A glutamate on a loop of the target, a DUF7344 domain-containing protein, lies where both chains of an antibody Fv meet it. Light-chain lysines pair with its charge, while heavy-chain residues rest against it.

Target: MAKSTEAVTNTFSILADSVRRYVLYYLDEQETPVSLDRLATRVAAWHTDSTPDAVDDATLAEIRTALHHVHLPKLTEAGYITWNADTHTIRRGPNFDENAPLLRLMADHEDELAAGCL

Starting antibody: VH: EVQLVESGGGLVKPGGSLRLSCAASGFTFDEYDMHWVRQTPEKRLEWVATIRPSGKATYFPDSVKGRFTISRDNAKNSLYLQMNSLRAEDTAVYYCARYYISESDDNSNGMDVWGQGTTVTVSS VL: DIVMTQTPLSLSVTPGQPASISCKSSQRYVSLFGDTNLNWYLQKPGQSPQLLIYYDSKRASGVPDRFSGSGSGTDFTLKISRVEAEDVGVYYCMQKRPFLKTFGGGTKVEIK

Structure prediction before any mutation:
């Protein structure tokens, strides 16, 4: 059965946010589970165009808070991830692999996406 | 205790087929990416297959792509490698391996548990 | 294709002396997020491989601190500060890339 227009729209809504895209790119690149701290550091490094070692504490804290309260819950509800709050680890969820081809296309064209050229 | 036990190896002629099995215990099998790695008679290690927890995403190097299939049965904690159109260069000890990150921030990120291996010999 | 080249192919070490193993990648790899994802494994005689080092330099659980990993770009090194009899075996580097894992050819370490 082909995906409905609503299901396609919901997918693009989740992927419209750049932080959520980079979370998913990282999870596609790495074997899971991964720790929240490692994920947060990598997303923060991307956000500041820096190396993971160069991320300042204030930026890391801001990204960790946004992941914990906004982005990880949205990704969990959509089935892209599962996460264990007790161990602070994140895994790829049941809907992850069917959307992976789109993620890879978007990752290849991020500069074009940011510029609005697509 | 975390364990992986391979079986199904044997002697087969070129062009033949074998199915390897890996029984997992001591961990939540359906949460982990699982892998097959082979060791040739020359002691080289070669990754040959990966399967994600869903069973829907599988990955292979070009050397075996199209000839090997990886599958899992999460209800039985079992991993499988179907090997078809076997060649002499497929002769190796085949290991199943778990890619593991510990449940704490002090994570390993690698193949931390390997089985004992099962030997596949492809010879006329 | 990507090749991981280890040197030396074999190494004979007096107990208590240091050892150093090099692993060089034929192509530079750094992930989208800045990771090189290099692992080191030891296969002791008659055993399956075991993880020693991950993320280039982090020791796996139970690995003594005499083992250390370093490197960047294409050049990676495993050092053993004081080789002990239990350290004999074949050492392999492995680099994880998206959808590909590539092992080095191995370095045999012996006690002389």
């Amino acid at each position: 059965m082909a995906k409905s227009t609503e299901a396609v729209t919901n997918t693009f809504s989740i992927l419209a946010d750049s932080v959520r895209r980079y979370v998913l790119y990282y999870l596609d690149e790495q074997e899971t589970p991964v720790s929240l701290d490692r994920l947060a550091t990598r997303v923060a490094a991307w956000h500041t165009d820096s190396t993971p070692d160069a991320v300042d504490d204030a930026t890391l804290a801001e990204i960790r808070t946004a992941l914990h309260h906004v982005h990880l819950p949205k990704l969990t509800e959509a089935g892209y991830i599962t996460w264990n709050a007790d161990t602070h680890t994140i895994r790829r969820g049941p809907n992850f692999d069917e959307n992976a081809p789109l993620l890879r296309l978007m990752a290849d064209h991020e500069d074009e996406l940011a510029a609005g050229c697509l | 205790e975390v364990q992986l036990v391979e079986s199904g190896g044997g002697l087969v002629k070129p062009g033949g087929s074998l199915r390897l099995s890996c029984a997992a215990s001591g961990f939540t099998f359906d949460e982990y990416d699982m892998h097959w790695v082979r060791q040739t008679p020359e002691k080289r290690l070669e990754w040959v297959a990966t399967i994600r927890p869903s069973g829907k995403a599988t990955y292979f190097p070009d050397s075996v792509k199209g000839r090997f299939t990886i599958s899992r049965d999460n209800a039985k904690n079992s991993l499988y490698l179907q090997m078809n159109s076997l060649r002499a260069e497929d002769t190796a000890v085949y290991y199943c391996a778990r890619y593991y990150i510990s449940e704490s921030d002090d994570n390993s990120n690698g193949m931390d548990v390997w089985g004992q291996g099962t030997t596949v010999t492809v010879s006329s | 294709d990507i090749v991981m080249t280890q040197t030396p192919l074999s190494l004979s070490v007096t107990p208590g002396q240091p050892a150093s193993i090099s692993c060089k990648s034929s192509q530079r790899y750094v992930s989208l997020f800045g990771d090189t994802n290099l692992n080191w494994y030891l296969q002791k005689p008659g055993q399956s491989p075991q993880l020693l080092i991950y993320y280039d330099s982090k020791r796996a659980s139970g690995v003594p601190d005499r083992f250390s990993g370093s490197g960047s770009g294409t050049d990676f090194t495993l050092k053993i500060s004081r080789v002990e009899a239990e350290d004999v075996g074949v050492y392999y580097c492995m680099q994880k890339r998206p959808f590909l894992k590539t092992f080095g050819g191995g370095t045999k370490v012996e006690i002389k």

The structures and binding effects here are a model's educated guesses, not measurements. Numbering is sequential along each chain, and each mutant is compared with the baseline, the best design so far.

## Heavy-chain 35

Heavy-chain His35 grazes that glutamate, target Glu31. Does His35→Lys damage binding?

Prediction: It does; binding suffers. The model finds no reliable pose, so contacts cannot explain why.

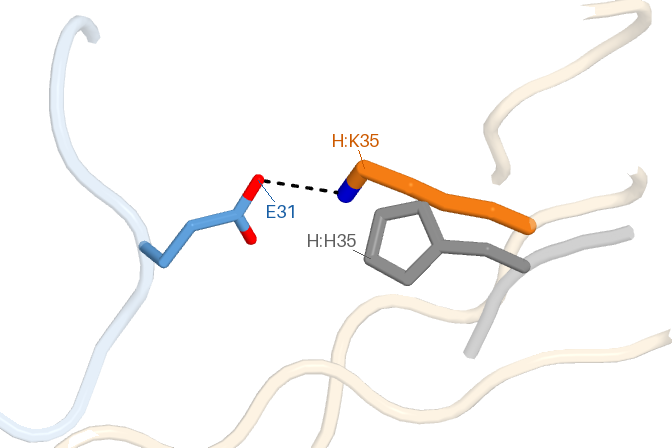
Heavy-chain His35→Lys beside target Glu31, with the old side chain gray, the new one orange and the target blue. Dashes in these pictures mark polar contacts in a single prediction; only those that persist from model to model count as bonds in the text.

## Heavy-chain 99

Heavy-chain Tyr99 rests against target Glu31. True or false: Tyr99→Thr changes binding very little?

Prediction: False; binding improves, and this becomes the baseline. Threonine keeps the contact and heavy-chain Ser108 joins it, though light-chain Lys96 loses its salt bridge. A smaller residue may let the loop settle around the glutamate.

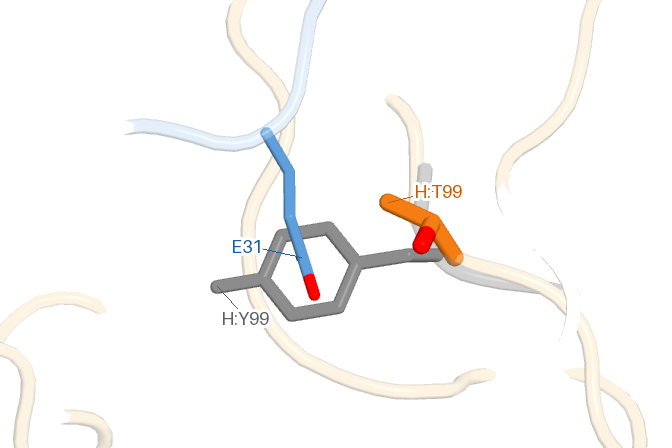
Heavy-chain Tyr99→Thr beside target Glu31.

## Light-chain 35

Light-chain Asp35 forms salt bridges with target Arg38 and Arg42, hydrogen-bonds to Gln30 and lies near Glu29. With Asp35→Leu, does the antibody bind less well?

Prediction: Yes, far less well. No dependable pose emerges, probably because leucine offers the arginines no opposite charge.

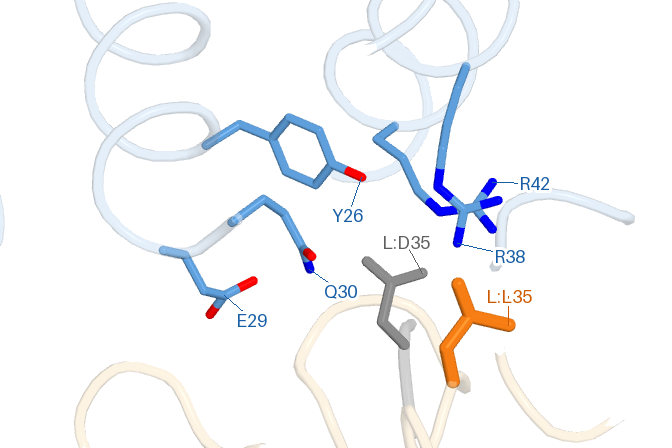
Light-chain Asp35→Leu, laid onto the earlier pose, with target Tyr26, Glu29, Gln30, Arg38 and Arg42.

## Heavy-chain 56 and 106

Heavy-chain Lys56 pairs with target Glu98, and heavy-chain Asp106 leans on target Thr89. Do Lys56→Leu and Asp106→Gly together harm binding?

Prediction: They don't; binding improves greatly, and both are kept. Leucine skims target Asp97, glycine brushes target Pro33 through Ser35 and Thr89, and the heavy-chain Gly110 backbone gains a hydrogen bond to target Glu31. Glycine may help the loop fit, but neither change can be credited alone.

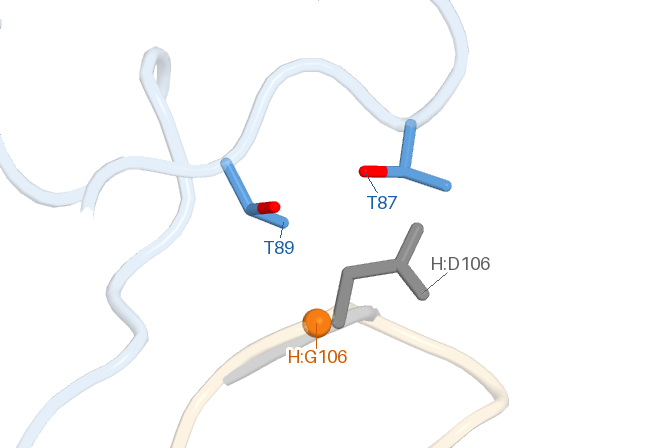
Heavy-chain Asp106→Gly near target Thr87 and Thr89.

## Heavy-chain 59 and light-chain 29

Heavy-chain Tyr59 just reaches target Asp28, as light-chain Tyr29 does target Glu29. True or false: heavy-chain Tyr59→Trp with light-chain Tyr29→Leu makes little difference?

Prediction: False; binding deteriorates. Tryptophan grazes target Arg104, and leucine makes no lasting contact. Light-chain Leu32 and Phe33 lose packing against target Tyr22, Arg42 and Trp46, which may explain the pair's cost.

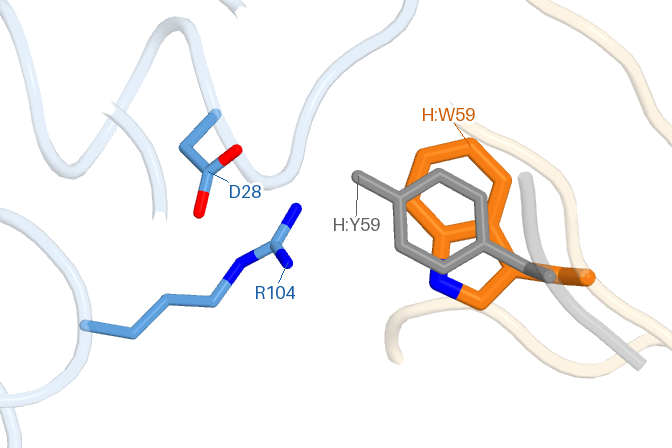
Heavy-chain Tyr59→Trp near target Asp28 and Arg104.

## Heavy-chain 31 and light-chain 33

Heavy-chain Glu31 forms a salt bridge with target Arg91, while light-chain Phe33 nestles among target Tyr22, Tyr25, Tyr26, Arg42 and Trp46. With heavy-chain Glu31→Gln and light-chain Phe33→Ile, does binding fall below the baseline?

Prediction: No; it is about as good, and the baseline stays. Glutamine keeps only a backbone hydrogen bond to target Arg91, and isoleucine touches target Tyr22, Tyr25, Glu29 and Ala107. New hydrogen bonds from light-chain Gly34 and Asp35 may offset the losses.

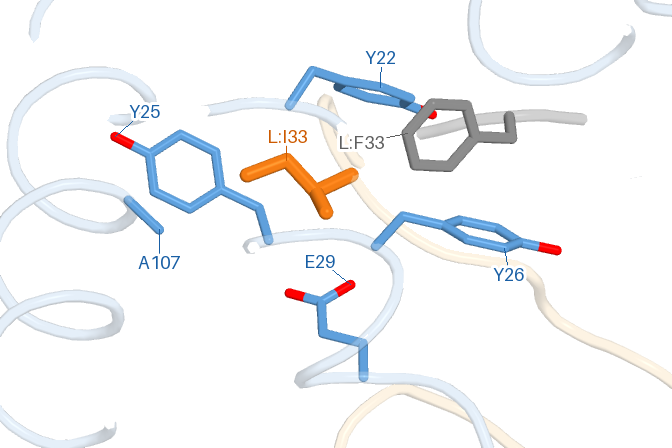
Light-chain Phe33→Ile, with the old binder laid onto the new pose, among target Tyr22, Tyr25, Tyr26, Glu29 and Ala107.

## Isoleucine at light-chain 35

Light-chain Asp35 still engages target Gln30, Arg38 and Arg42. Does Asp35→Ile damage binding?

Prediction: It does; binding suffers badly. The pose is uncertain, but a hydrophobic side chain presumably leaves the arginines without their partner.

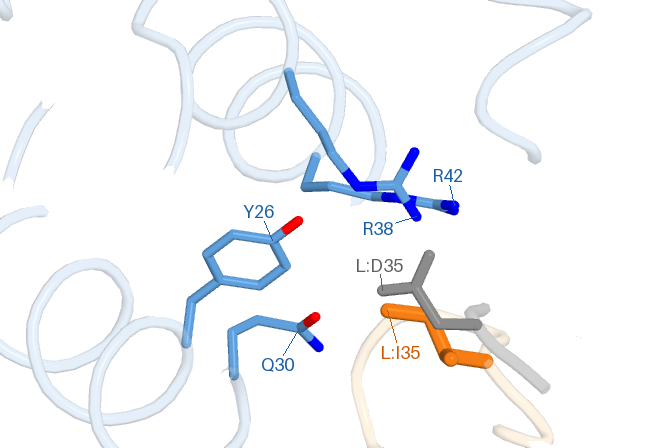
Light-chain Asp35→Ile with target Tyr26, Gln30, Arg38 and Arg42.

## Heavy-chain 33

Heavy-chain Asp33 makes a salt bridge with target Arg92. True or false: Asp33→Tyr hardly alters binding?

Prediction: False; binding deteriorates sharply. Tyrosine hydrogen-bonds to that arginine and presses on target Glu31, which heavy-chain Thr99 no longer packs against. Lost charge and added bulk are both plausible causes.

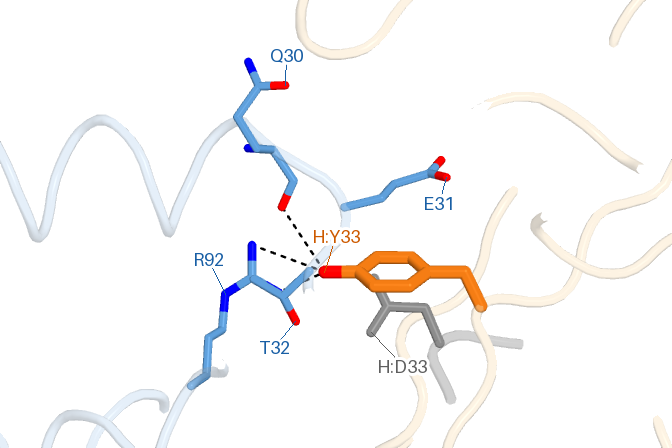
Heavy-chain Asp33→Tyr with target Gln30, Glu31, Thr32 and Arg92.

## Light-chain 32

Light-chain Leu32 lies against target Tyr22 and Tyr25, its backbone hydrogen-bonded to target Glu29. With Leu32→Arg, does the antibody bind less well?

Prediction: No; it binds better, and the change joins the baseline. Arginine still touches target Tyr22 and forms salt bridges with target Glu29 and Asp111. Its long stem and positive tip seem to suit an aromatic patch bordered by acids.

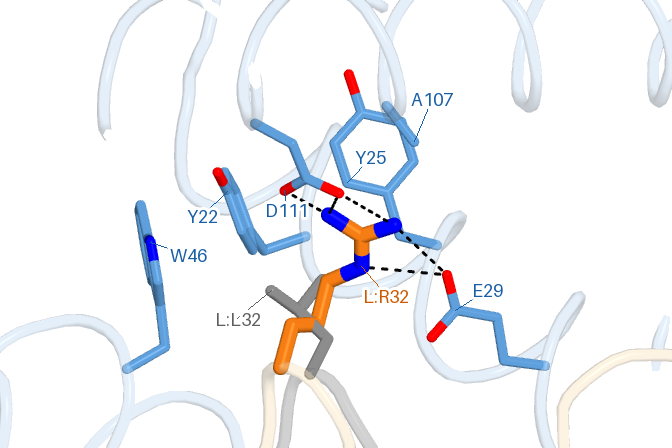
Light-chain Leu32→Arg among target Tyr22, Tyr25, Glu29 and Asp111.

## Heavy-chain 106

Heavy-chain Gly106 lightly brushes target Pro33, Val34, Ser35 and Thr89. Does Gly106→Lys hurt binding?

Prediction: It does; binding weakens. Lysine packs more fully against those residues, but heavy-chain Asn107 trades its hold on target Ser35 and Arg38 for target Glu31. The bulk may push the loop into a poorer arrangement.

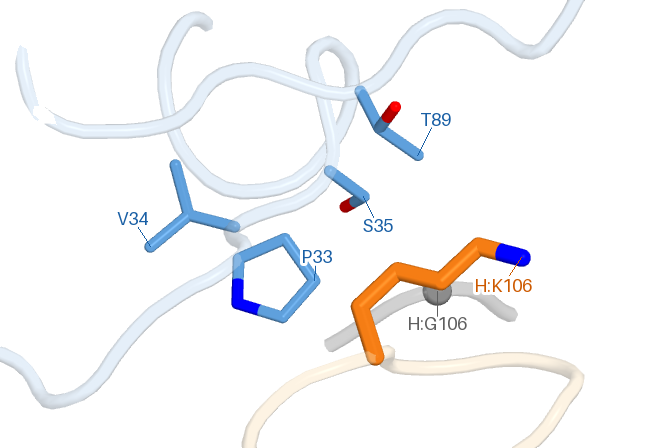
Heavy-chain Gly106→Lys with target Pro33, Val34, Ser35 and Thr89.

## Heavy-chain 107

Heavy-chain Asn107 hydrogen-bonds to target Ser35 and leans on target Arg38. True or false: Asn107→Asp changes binding very little?

Prediction: True, and the baseline stands. Aspartate preserves those contacts and adds a salt bridge to the arginine. Light-chain Lys58 now sits near that same positive charge, perhaps cancelling the benefit.

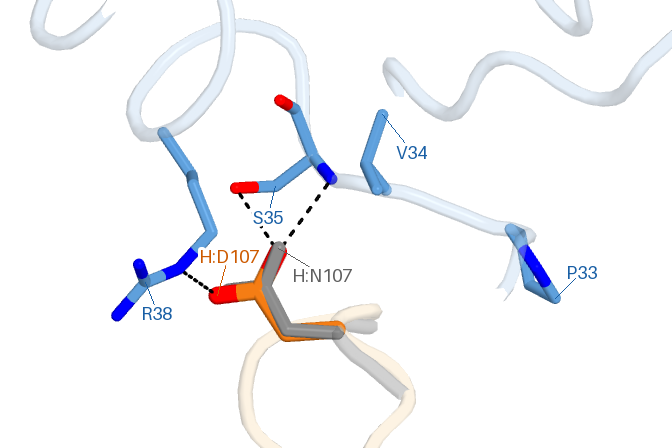
Heavy-chain Asn107→Asp with target Pro33, Val34, Ser35 and Arg38.

## Glutamine at light-chain 35

Light-chain Asp35 bridges target Arg38 and Arg42. With Asp35→Gln, does binding fall short of the baseline?

Prediction: Yes, by a wide margin. Glutamine touches target Arg42, but the salt bridges vanish, as do hydrogen bonds from heavy-chain Asn107 to target Ser35. Taken with leucine and isoleucine, this suggests that the position needs negative charge and that polarity alone is insufficient.

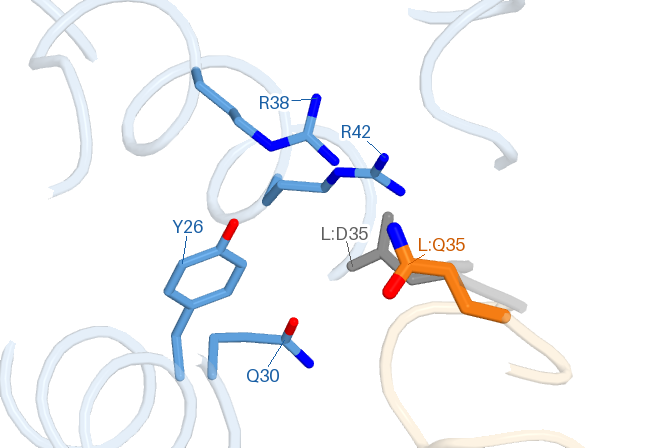
Light-chain Asp35→Gln with target Tyr26, Gln30, Arg38 and Arg42.

## Light-chain 33

Light-chain Phe33 sits among target Tyr22, Tyr25, Tyr26, Arg42 and Trp46. Does Phe33→Pro damage binding?

Prediction: It doesn't; binding is stable, and the baseline is unchanged. Proline still meets the tyrosines, and its backbone hydrogen-bonds to target Arg42. A compact nonpolar residue apparently suffices.

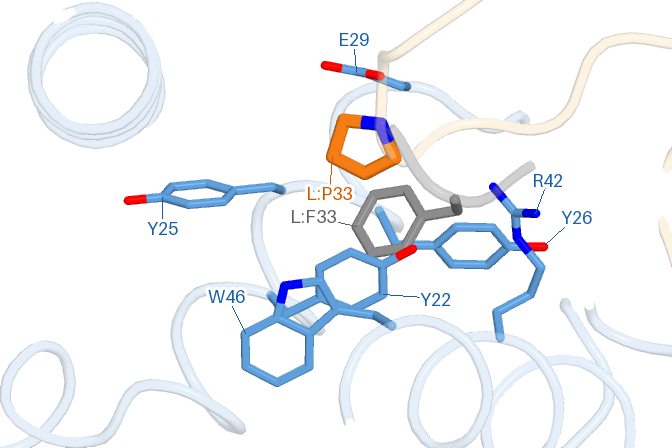
Light-chain Phe33→Pro among target Tyr22, Tyr25, Tyr26, Arg42 and Trp46.

## Heavy-chain 109

Heavy-chain Asn109 only skims target Gln30 and Glu31. True or false: Asn109→Lys leaves binding much the same?

Prediction: False; binding drops steeply. Lysine grazes target Glu31 without forming a salt bridge. The contacts do not explain so large a loss.

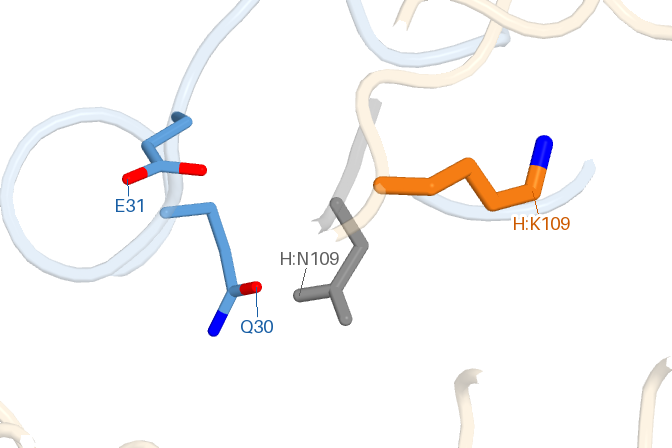
Heavy-chain Asn109→Lys beside target Gln30 and Glu31.

## Light-chain 96 and 99

Light-chain Lys96 touches target Glu31 and hydrogen-bonds to the target Glu29 backbone, while light-chain Phe99 rests on target Asp28 and Arg104. With Lys96→Arg and Phe99→Ile, does the antibody lose ground?

Prediction: Yes; it binds less well. Arginine keeps the backbone bond and also bonds to target Gln30, but isoleucine finds no stable contact. The missing ring is a plausible cause, though the changes are not tested separately.

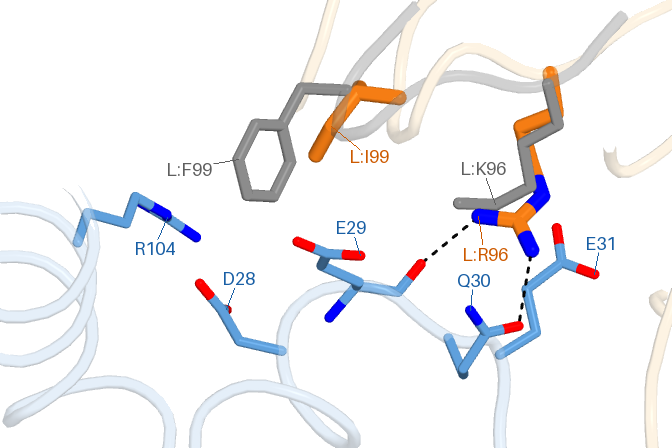
Light-chain Lys96→Arg and Phe99→Ile with target Asp28, Glu29, Gln30, Glu31 and Arg104.

## Light-chain 33 and 37

Light-chain Phe33 occupies the target's aromatic patch, and light-chain Asn37 just reaches target Gln30. Do Phe33→Trp and Asn37→Tyr harm binding?

Prediction: They don't; binding holds steady, and the baseline remains. Tryptophan covers the same patch and hydrogen-bonds to target Glu29, while tyrosine bonds to target Gln30. Packing lost by light-chain Asp35, Pro98 and Phe99 may balance these gains.

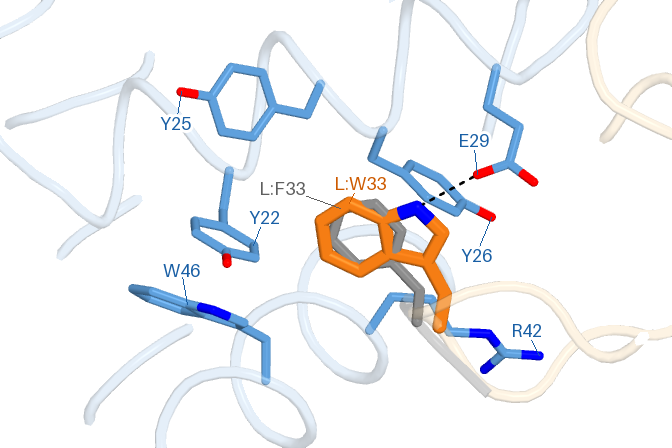
Light-chain Phe33→Trp among target Tyr22, Tyr25, Tyr26, Glu29, Arg42 and Trp46.

## What the target wants

The best design carries heavy-chain Lys56→Leu, Tyr99→Thr and Asp106→Gly, plus light-chain Leu32→Arg. Its interface is modelled confidently, and it is predicted to bind far better than the start.

Best design: VH: EVQLVESGGGLVKPGGSLRLSCAASGFTFDEYDMHWVRQTPEKRLEWVATIRPSGLATYFPDSVKGRFTISRDNAKNSLYLQMNSLRAEDTAVYYCARTYISESDGNSNGMDVWGQGTTVTVSS VL: DIVMTQTPLSLSVTPGQPASISCKSSQRYVSRFGDTNLNWYLQKPGQSPQLLIYYDSKRASGVPDRFSGSGSGTDFTLKISRVEAEDVGVYYCMQKRPFLKTFGGGTKVEIK

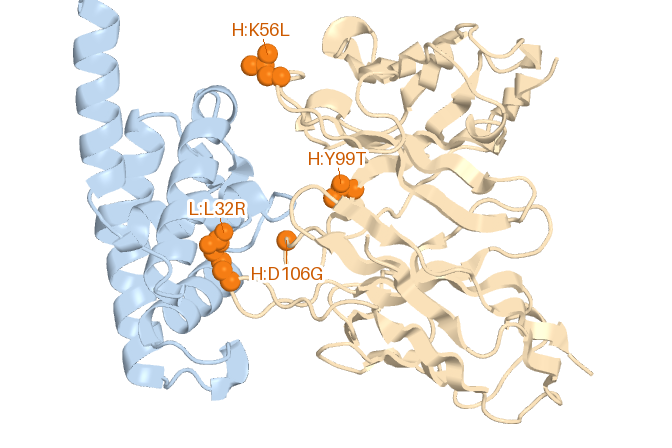
The whole complex, with the target pale blue, the antibody pale orange and side chains that differ from the start as orange spheres.

Most clearly, the predictions favor aspartates facing the target's arginines: light-chain Asp35 for target Arg38 and Arg42, and heavy-chain Asp33 for target Arg92. They also favor arginine at light-chain 32, reaching target Glu29 and Asp111. Heavy-chain Arg52 and light-chain Lys101 supply further modelled salt bridges, though neither is varied.

Along the target loop around Glu31, the preferred heavy-chain residues are compact: Thr99, Gly106, Asn109, and asparagine or aspartate at 107. The target's aromatic patch appears to accept nonpolar residues of varied size at light-chain 33, while light-chain Phe99 looks worth keeping.

The predictions argue against removing the charge of either key aspartate, and against lysine at heavy-chain 35, 106 or 109, where light contact with the target need not mean room for a long, charged side chain.